The target is a WXG100 family type VII secretion target from Pseudoclavibacter.

Target sequence: MMQGGNPEDMERVKTVIETERGEVEQAMRALQAQVDSLIPDIWNGPDADAFVAEFNGDVVSRFEAVLQDMETAANELGRNAEEQRMTSAS

Starting minibinder sequence: MSAAERARRRAERRRRFEEDGAGERPLSRSRRERLLRRYDAVEDAFDSLIDVLSDVVPELGSPILREALENIIDNFDEIMDLIERFIFGEADR

Here is the predicted structure of the unmutated complex.
Amino acid sequence: MMQGGNPEDMERVKTVIETERGEVEQAMRALQAQVDSLIPDIWNGPDADAFVAEFNGDVVSRFEAVLQDMETAANELGRNAEEQRMTSAS
Amino acid sequence: MSAAERARRRAERRRRFEEDGAGERPLSRSRRERLLRRYDAVEDAFDSLIDVLSDVVPELGSPILREALENIIDNFDEIMDLIERFIFGEADR
């Protein structure tokens, strides 16, 4: 009657996370291309170089950490769903 | 968006997360909290970068550069909205 999460819900959430991660990654890559396109056509010089380097060196790395955490969470939900399925022994 | 406004929104997100702590969800609270911290760190890094450059770019007098940077900011905000909806949205569809 009342139990913890069930394997089907865990697998559904895993799929949602994987889909959302793909959307974030695609949007991040598009943003990165926009930033990279600033040089040299629109903006050049030491300030432009610093902005692009800081974006690619710090901001992108932090986005990648978000993507990694989403992937890890999805993988753990998949494992938990399999474990719950075995425990419930339907 | 100003640095002060971003800080206020960050505080509001933290309060919302703390108030939501009793919910029953497949994803653990500790994992959702880690994602919120990473969201805040990304926003902090980008906001700090934009703040430093905001005093320099207008002095350059380039409307094309200003428009390009505004588009970059808009796209960044869109990505942050996607992540925020993931952190606070139900992942049970």
């Amino acid at each position: 009657m009342m139990q913890g999460g069930n394997p089907e819900d865990m697998e559904r959430v895993k799929t949602v996370i994987e889909t959302e991660r793909g959307e974030v990654e695609q949007a991040m890559r598009a943003l990165q291309a926009q930033v990279d396109s600033l040089i040299p056509d629109i903006w050049n010089g030491p300030d432009a170089d610093a902005f692009v380097a800081e974006f690619n060196g710090d901001v992108v790395s932090r986005f990648e950490a978000v993507l990694q955490d989403m992937e890890t969470a999805a993988n753990e939900l998949g494992r938990n769903a399999e474990e719950q399925r075995m425990t419930s022994a339907s | 968006m100003s640095a002060a406004e971003r800080a206020r929104r960050r505080a509001e997100r933290r309060r919302r997360f703390e108030e939501d702590g009793a919910g029953e969800r497949p994803l653990s609270r500790s994992r959702r909290e880690r994602l919120l911290r990473r969201y805040d760190a990304v926003e902090d890094a980008f906001d700090s970068l934009i703040d430093v450059l905001s005093d320099v770019v207008p002095e350059l007098g380039s409307p094309i550069l200003r428009e390009a940077l505004e588009n970059i900011i808009d796209n960044f905000d869109e990505i942050m909205d996607l992540i925020e909806r993931f952190i606070f949205g139900e992942a049970d569809r």

All structures and effects described here are computed by a structural model and have not been verified by measurement.

The first design introduces L53R, A68E and M80W into the binder and is predicted to bind more weakly than the starting sequence. Position 53 lies in the binder's second helix, and 68 and 80 in its third. Neither sequence docks in a reliable orientation, so no contacts can explain the difference. The starting sequence remains the parent.

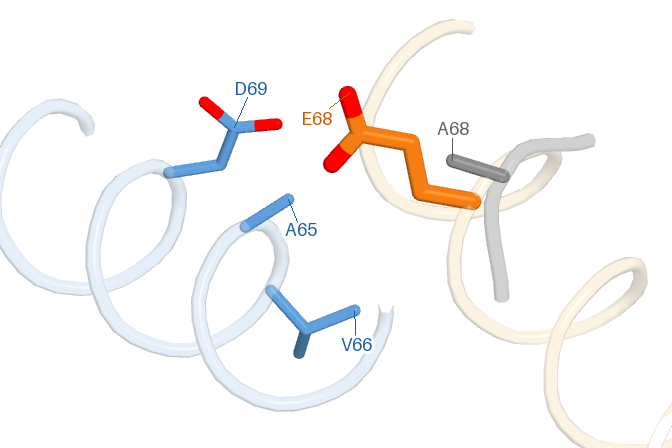
A68E near target A65, V66 and D69, with the old binder overlaid on the new pose; the old side chain is gray, the new one orange and target residues blue. The close-ups each come from a single predicted structure, whose polar contacts are dashed; the text goes by what most predictions agree on, which may be fewer bonds.

With A45E in the second helix and F86N in the third, predicted binding is also weaker. Both mutations trade a nonpolar side chain for a polar one, but the placement on the target is still uncertain and the cause cannot be traced. Neither is kept.

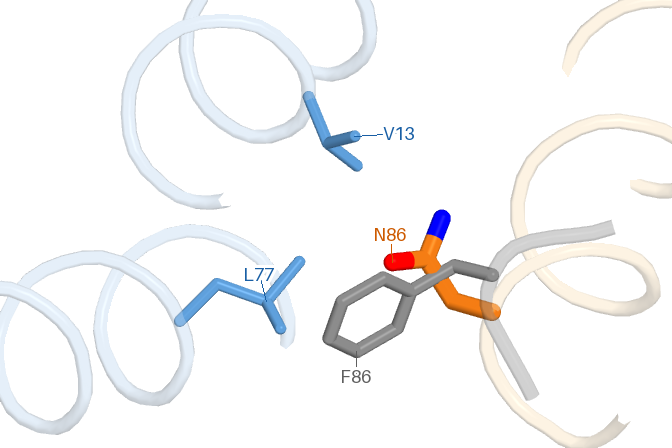
F86N near target V13 and L77, with the old binder overlaid on the new pose.

The combination R25S, L49Q and I83Q is predicted to bind much more tightly. The binder now adopts a defined position. Its Q49, in the second helix, lies against target F51, E54 and F55, and Q83, in the third, rests on target V24. The loop residue S25 makes no lasting contact. Glutamine can pack through its methylene groups while offering a polar tip, which may suit these sites, although no single mutation can be credited. This design becomes the parent sequence.

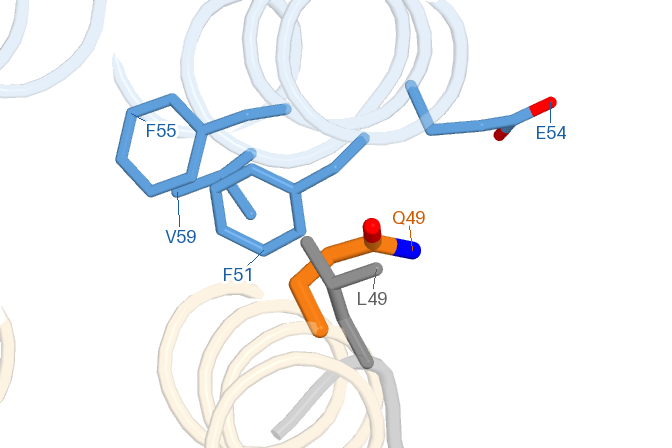
L49Q with target F51, E54, F55 and V59.

When Y39V and I64V are added, predicted affinity is much lower. Binder position 39, in the second helix, still touches target V66, and position 64, in the third, still touches target I42. Elsewhere, binder A45 separates from target V59, and binder F86 from target E20. Both new side chains are smaller and may fill the interface less well. The pair is discarded.

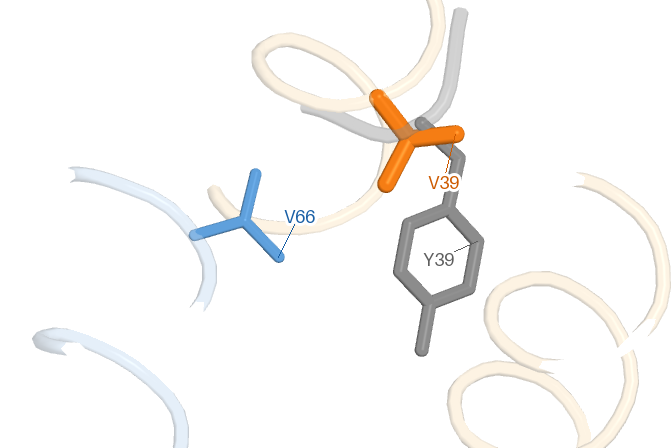
Y39V with target V66.

R31M, R34Y and L65F together are computed to be unfavorable. In the binder's second helix, M31 keeps the contact with target A73 but cannot form arginine's salt bridge to target E76. Y34 lies more fully against target D69, and F65, in the third helix, adds target L38 to its neighbors I42 and W43. However, binder R38 loses its packing against target A65 and D69, and binder A45 leaves target V59. Removing positive charge beside an acidic patch plausibly outweighs the added packing. The parent is unchanged.

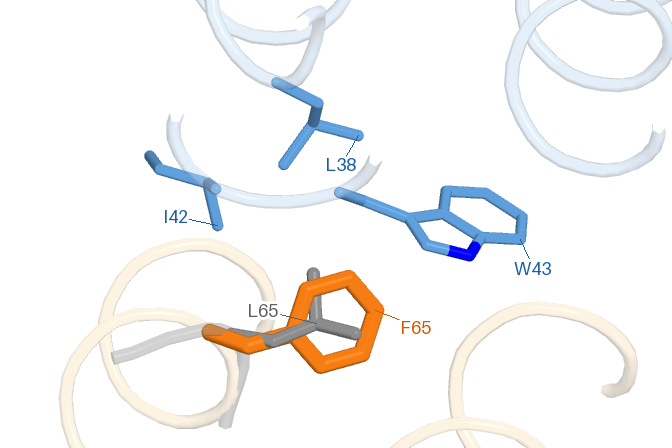
L65F with target L38, I42 and W43.

The design carrying L27Y and I79W is predicted to bind far more weakly. In the parent sequence, loop residue L27 grazes target I17 and A73, while I79, in the third helix, nestles among target A27, L31 and F63. With both enlarged to aromatics, the binder has no dependable placement. Tryptophan may be too bulky for the site isoleucine fills, though tyrosine could also contribute. Both are dropped.

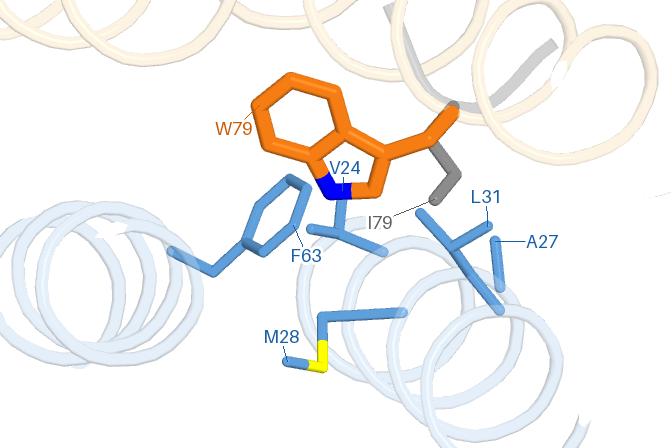
I79W with target V24, A27, M28, L31 and F63.

With Y39I and V52H, both in the second helix, the modelled interaction gets stronger. Binder I39 retains the contact with target V66, whereas H52 gives up valine's contact with target F51. Binder P26, L27 and L35 now pack against target M10, A73 and M70, respectively, while binder A45 and V56 leave target V59 and W43. This exchange suggests a small shift in how the binder sits, and shows that position 39 need not be aromatic. Both mutations enter the parent sequence.

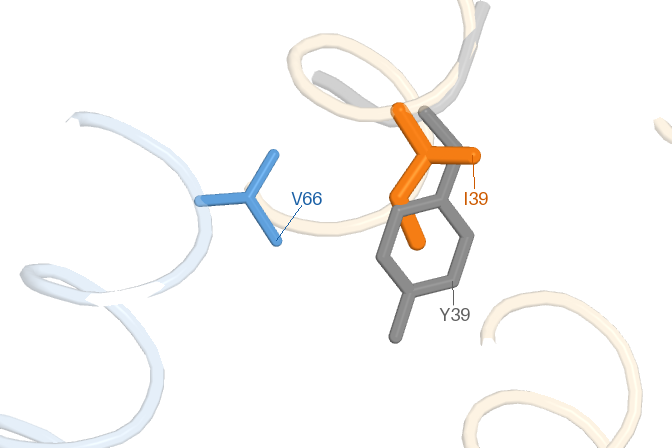
Y39I with target V66.

For D20A, V42A and I72R, predicted binding is much weaker. The binder no longer docks reliably. Its D20, in the first helix, has no persistent contact in the parent, but V42, in the second, meets target R62 and F63, and I72, in the third, sits among target L31, Q34, V35 and L38. Shortening one nonpolar side chain and placing a charge in a largely hydrophobic patch are both likely costs. The parent is retained.

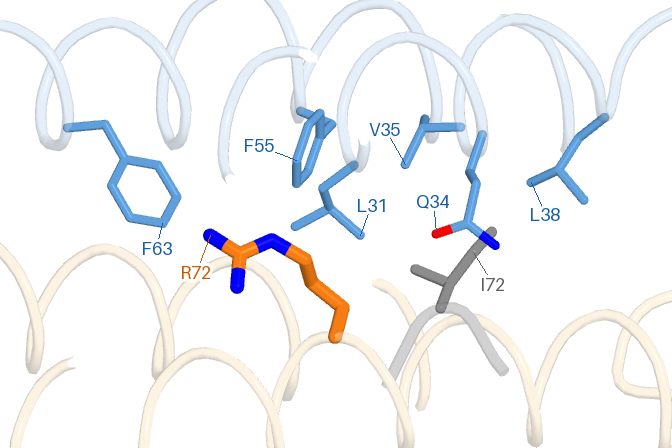
I72R with target L31, Q34, V35, L38, F55 and F63, with the variant overlaid on the earlier design's pose.

P26H combined with F46M is computed to be strongly unfavorable. In the binder's loop, proline rests on target M10 and V13; histidine instead touches G4, D9 and V13 and hydrogen-bonds to the G4 backbone. In the second helix, M46 keeps target F55 and reaches V59. Yet binder L27, L35 and I50 lose target A73, M70 and F51, respectively. New local contacts can thus accompany losses across the interface, and the design is set aside.

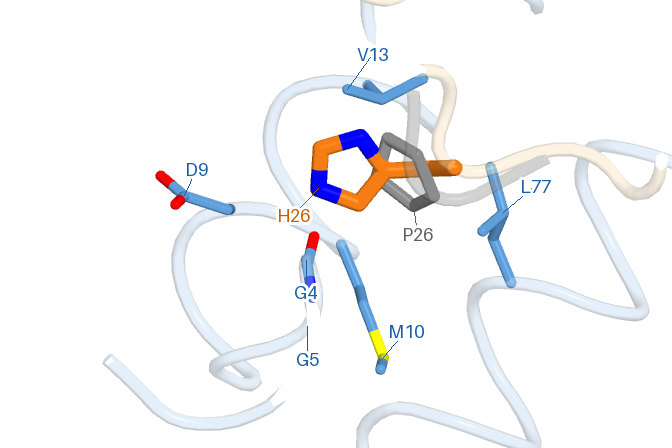
P26H with target G4, G5, D9, M10, V13 and L77.

Predicted affinity is far lower with R31Q and Q49A. In the parent sequence, binder R31 touches target A73 and pairs with E76, while binder Q49 packs against target F51, E54 and F55 and hydrogen-bonds to the F51 backbone. The mutations remove the groups needed for the salt bridge and the hydrogen bond, and the binder's position becomes uncertain. Neither is carried forward.

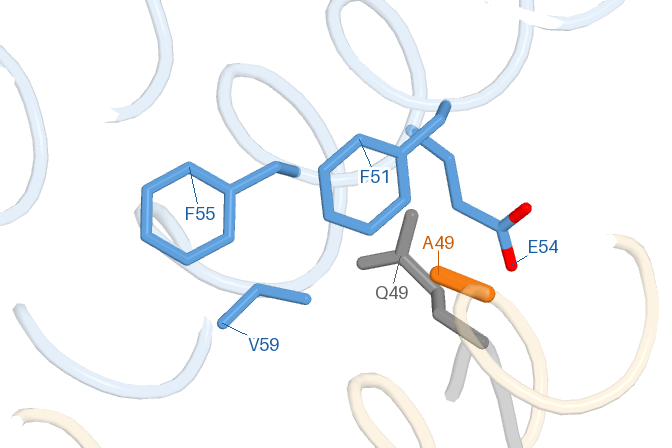
Q49A with target F51, E54, F55 and V59.

Q49A paired with I64E is likewise predicted to bind much more weakly. Binder A49 still touches target F51 and E54 but loses F55 and the hydrogen bond. Binder E64 only brushes target I42, a poor partner for a carboxylate, and binder L27 leaves target A73. Two large predicted losses sharing Q49A suggest that the glutamine matters, although neither isolates it. The parent stands.

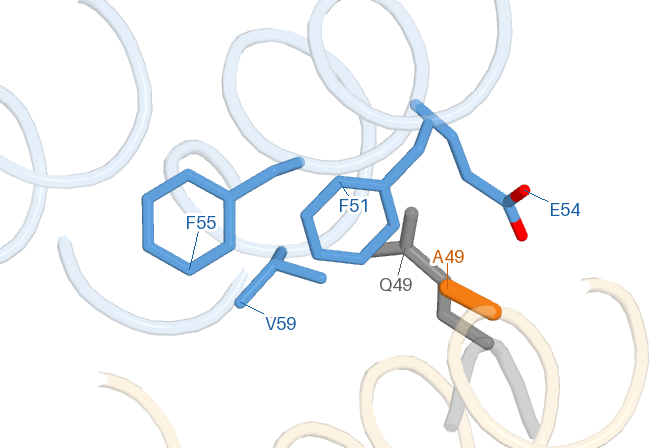
Q49A with target F51, E54, F55 and V59.

E90R and R93L, in the binder's C-terminal tail, leave predicted binding essentially unchanged. E90 only skims target V13, whereas R90 lies against V13 and E20. L93 exchanges arginine's salt bridge to target E20 for a nonpolar contact with V16, and binder P26 loses target M10. The gains and losses may cancel, or the tail may contribute little. The mutations are not adopted.

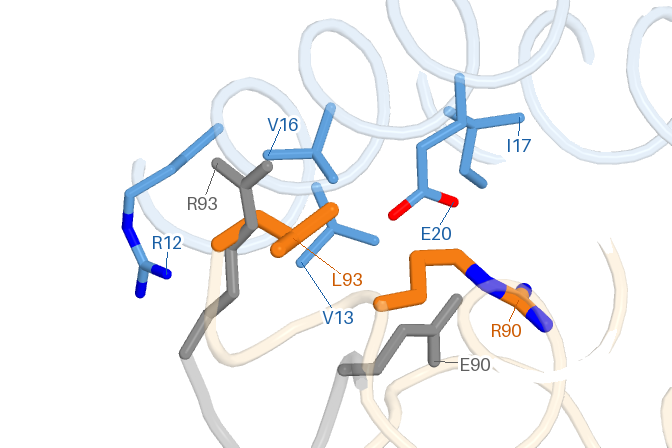
E90R and R93L with target R12, V13, V16, I17 and E20.

On introducing L27M, A45Q and I64P, the modelled interaction gets much weaker. Binder L27 contacts target I17, A73 and L77, but methionine keeps only A73. P64 has little contact with target I42, and proline may also disturb the start of the third helix. Binder P26 and L35 lose target M10 and M70. A new hydrogen bond from binder Q45 to target D58 and a salt bridge from binder R31 to target D69 apparently cannot offset the lost packing. All three mutations are discarded.

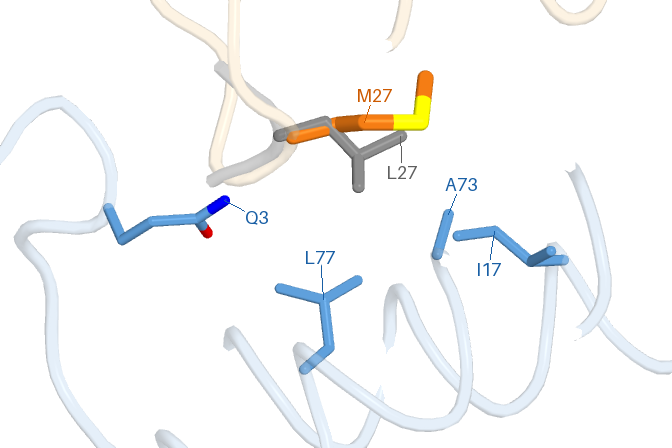
L27M with target Q3, I17, A73 and L77.

With P26L and E90W, predicted affinity is about the same. Binder L26 adds target D9 to proline's contacts with M10 and V13. W90 settles on target I17, while binder L27 loses that same residue, so one hydrophobic contact may simply replace another. The parent sequence stays as it is.

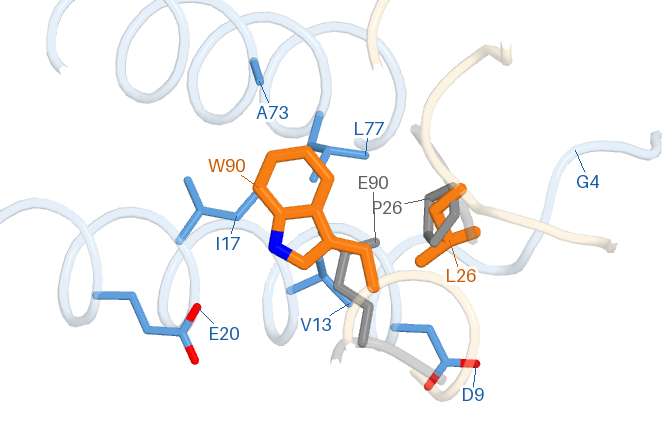
P26L and E90W with target G4, D9, V13, I17, E20, A73 and L77.

The design with I50V and L69K is predicted to bind more weakly. In the binder's second helix, the shorter V50 no longer reaches target F51. In the third, K69 loses leucine's light contact with target L38. Binder V56 regains target W43, but binder P26 loses target M10. Less nonpolar packing is a reasonable explanation, and the pair is not kept.

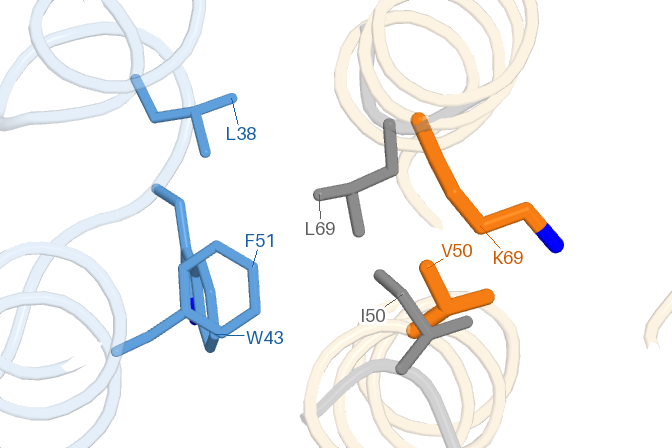
L69K and I50V with target L38, W43 and F51.

N75D, I79V and F86A, all in the third helix, are computed to be highly unfavorable together. No reliable docking remains. In the parent, binder N75 hydrogen-bonds to target Q34, I79 contacts target A27, M28, L31 and F63, and F86 lies against target I17, E20 and M70. Aspartate lacks asparagine's side-chain donor, and the two smaller residues probably leave hydrophobic surface uncovered. The parent is retained.

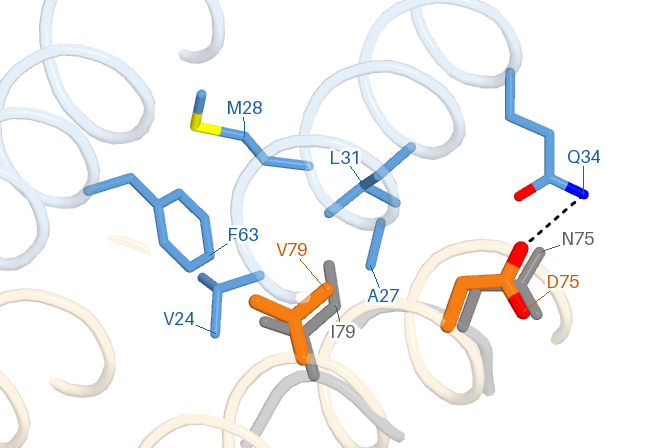
I79V and N75D with target V24, A27, M28, L31, Q34 and F63.

For A22D, P26H and L35M, predicted binding is stronger. Binder loop position 22 has no stable contact before or after. H26 again hydrogen-bonds to the backbone of target G4, keeping V13 but losing M10. M35, in the second helix, keeps target D69 and loses M70. Binder R34, R38 and F86 also lose packing against target D69, V66 and E20, respectively, so the contacts do not fully explain the gain. Because P26H is accommodated here, F46M becomes the likelier cause of the earlier predicted loss. All three mutations are kept.

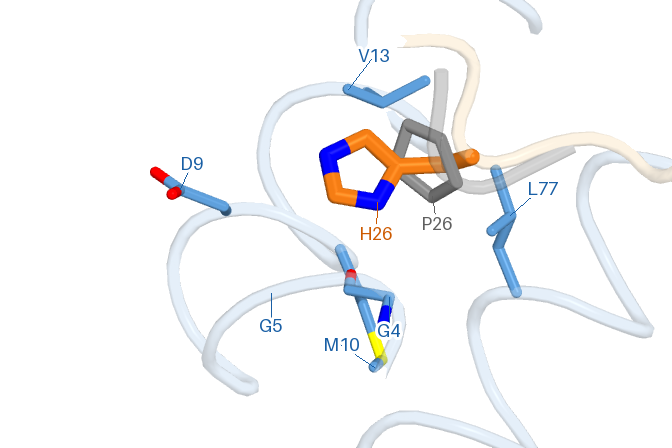
P26H with target G4, G5, D9, M10, V13 and L77.

This design is the best overall, with a confidently modelled interface and much higher predicted affinity than the start. It carries A22D, R25S, P26H, L35M, Y39I, L49Q, V52H and I83Q.

Final sequence: MSAAERARRRAERRRRFEEDGDGESHLSRSRRERMLRRIDAVEDAFDSQIDHLSDVVPELGSPILREALENIIDNFDEIMDLQERFIFGEADR

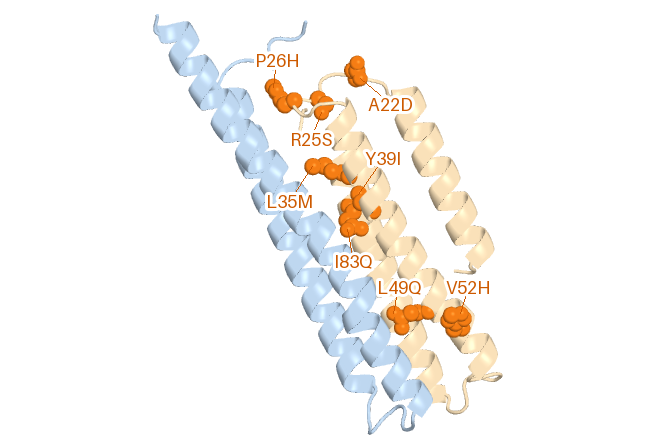
The final complex, with the target pale blue, the binder pale orange and side chains that differ from the start shown as orange spheres.

The predictions favor a binder whose second and third helices cover the target's hydrophobic face with well-fitted nonpolar side chains. Binder I72, F76 and I79 gather around target L31, while V42, F76 and I79 meet target F63. Binder F46 and I50 cover target F55 and F51, I39 meets V66, and L53, I64 and L65 cover the target loop bearing I42 and W43. At the other end, binder L27 and F86 pack against target I17.

Polar residues are favored at particular sites: glutamine at binder position 49 for hydrogen bonds to the backbone of target F51 and F55, glutamine at 83 against target V24, F63 and V66, asparagine at 75 for target Q34, and histidine at 26 for the target G4 backbone. Binder R31 and R38 supply positive charge to target D69, with R31 also reaching E76.

Since mutations are tested in groups, individual preferences remain inferences. The predictions argue against shrinking binder residues 42, 49, 50, 79 or 86, replacing I64 or F46, removing the charge at 31, placing charges at 69 or 72, or putting large aromatics at 27 and 79. Changes at 90 and 93 offer little predicted benefit.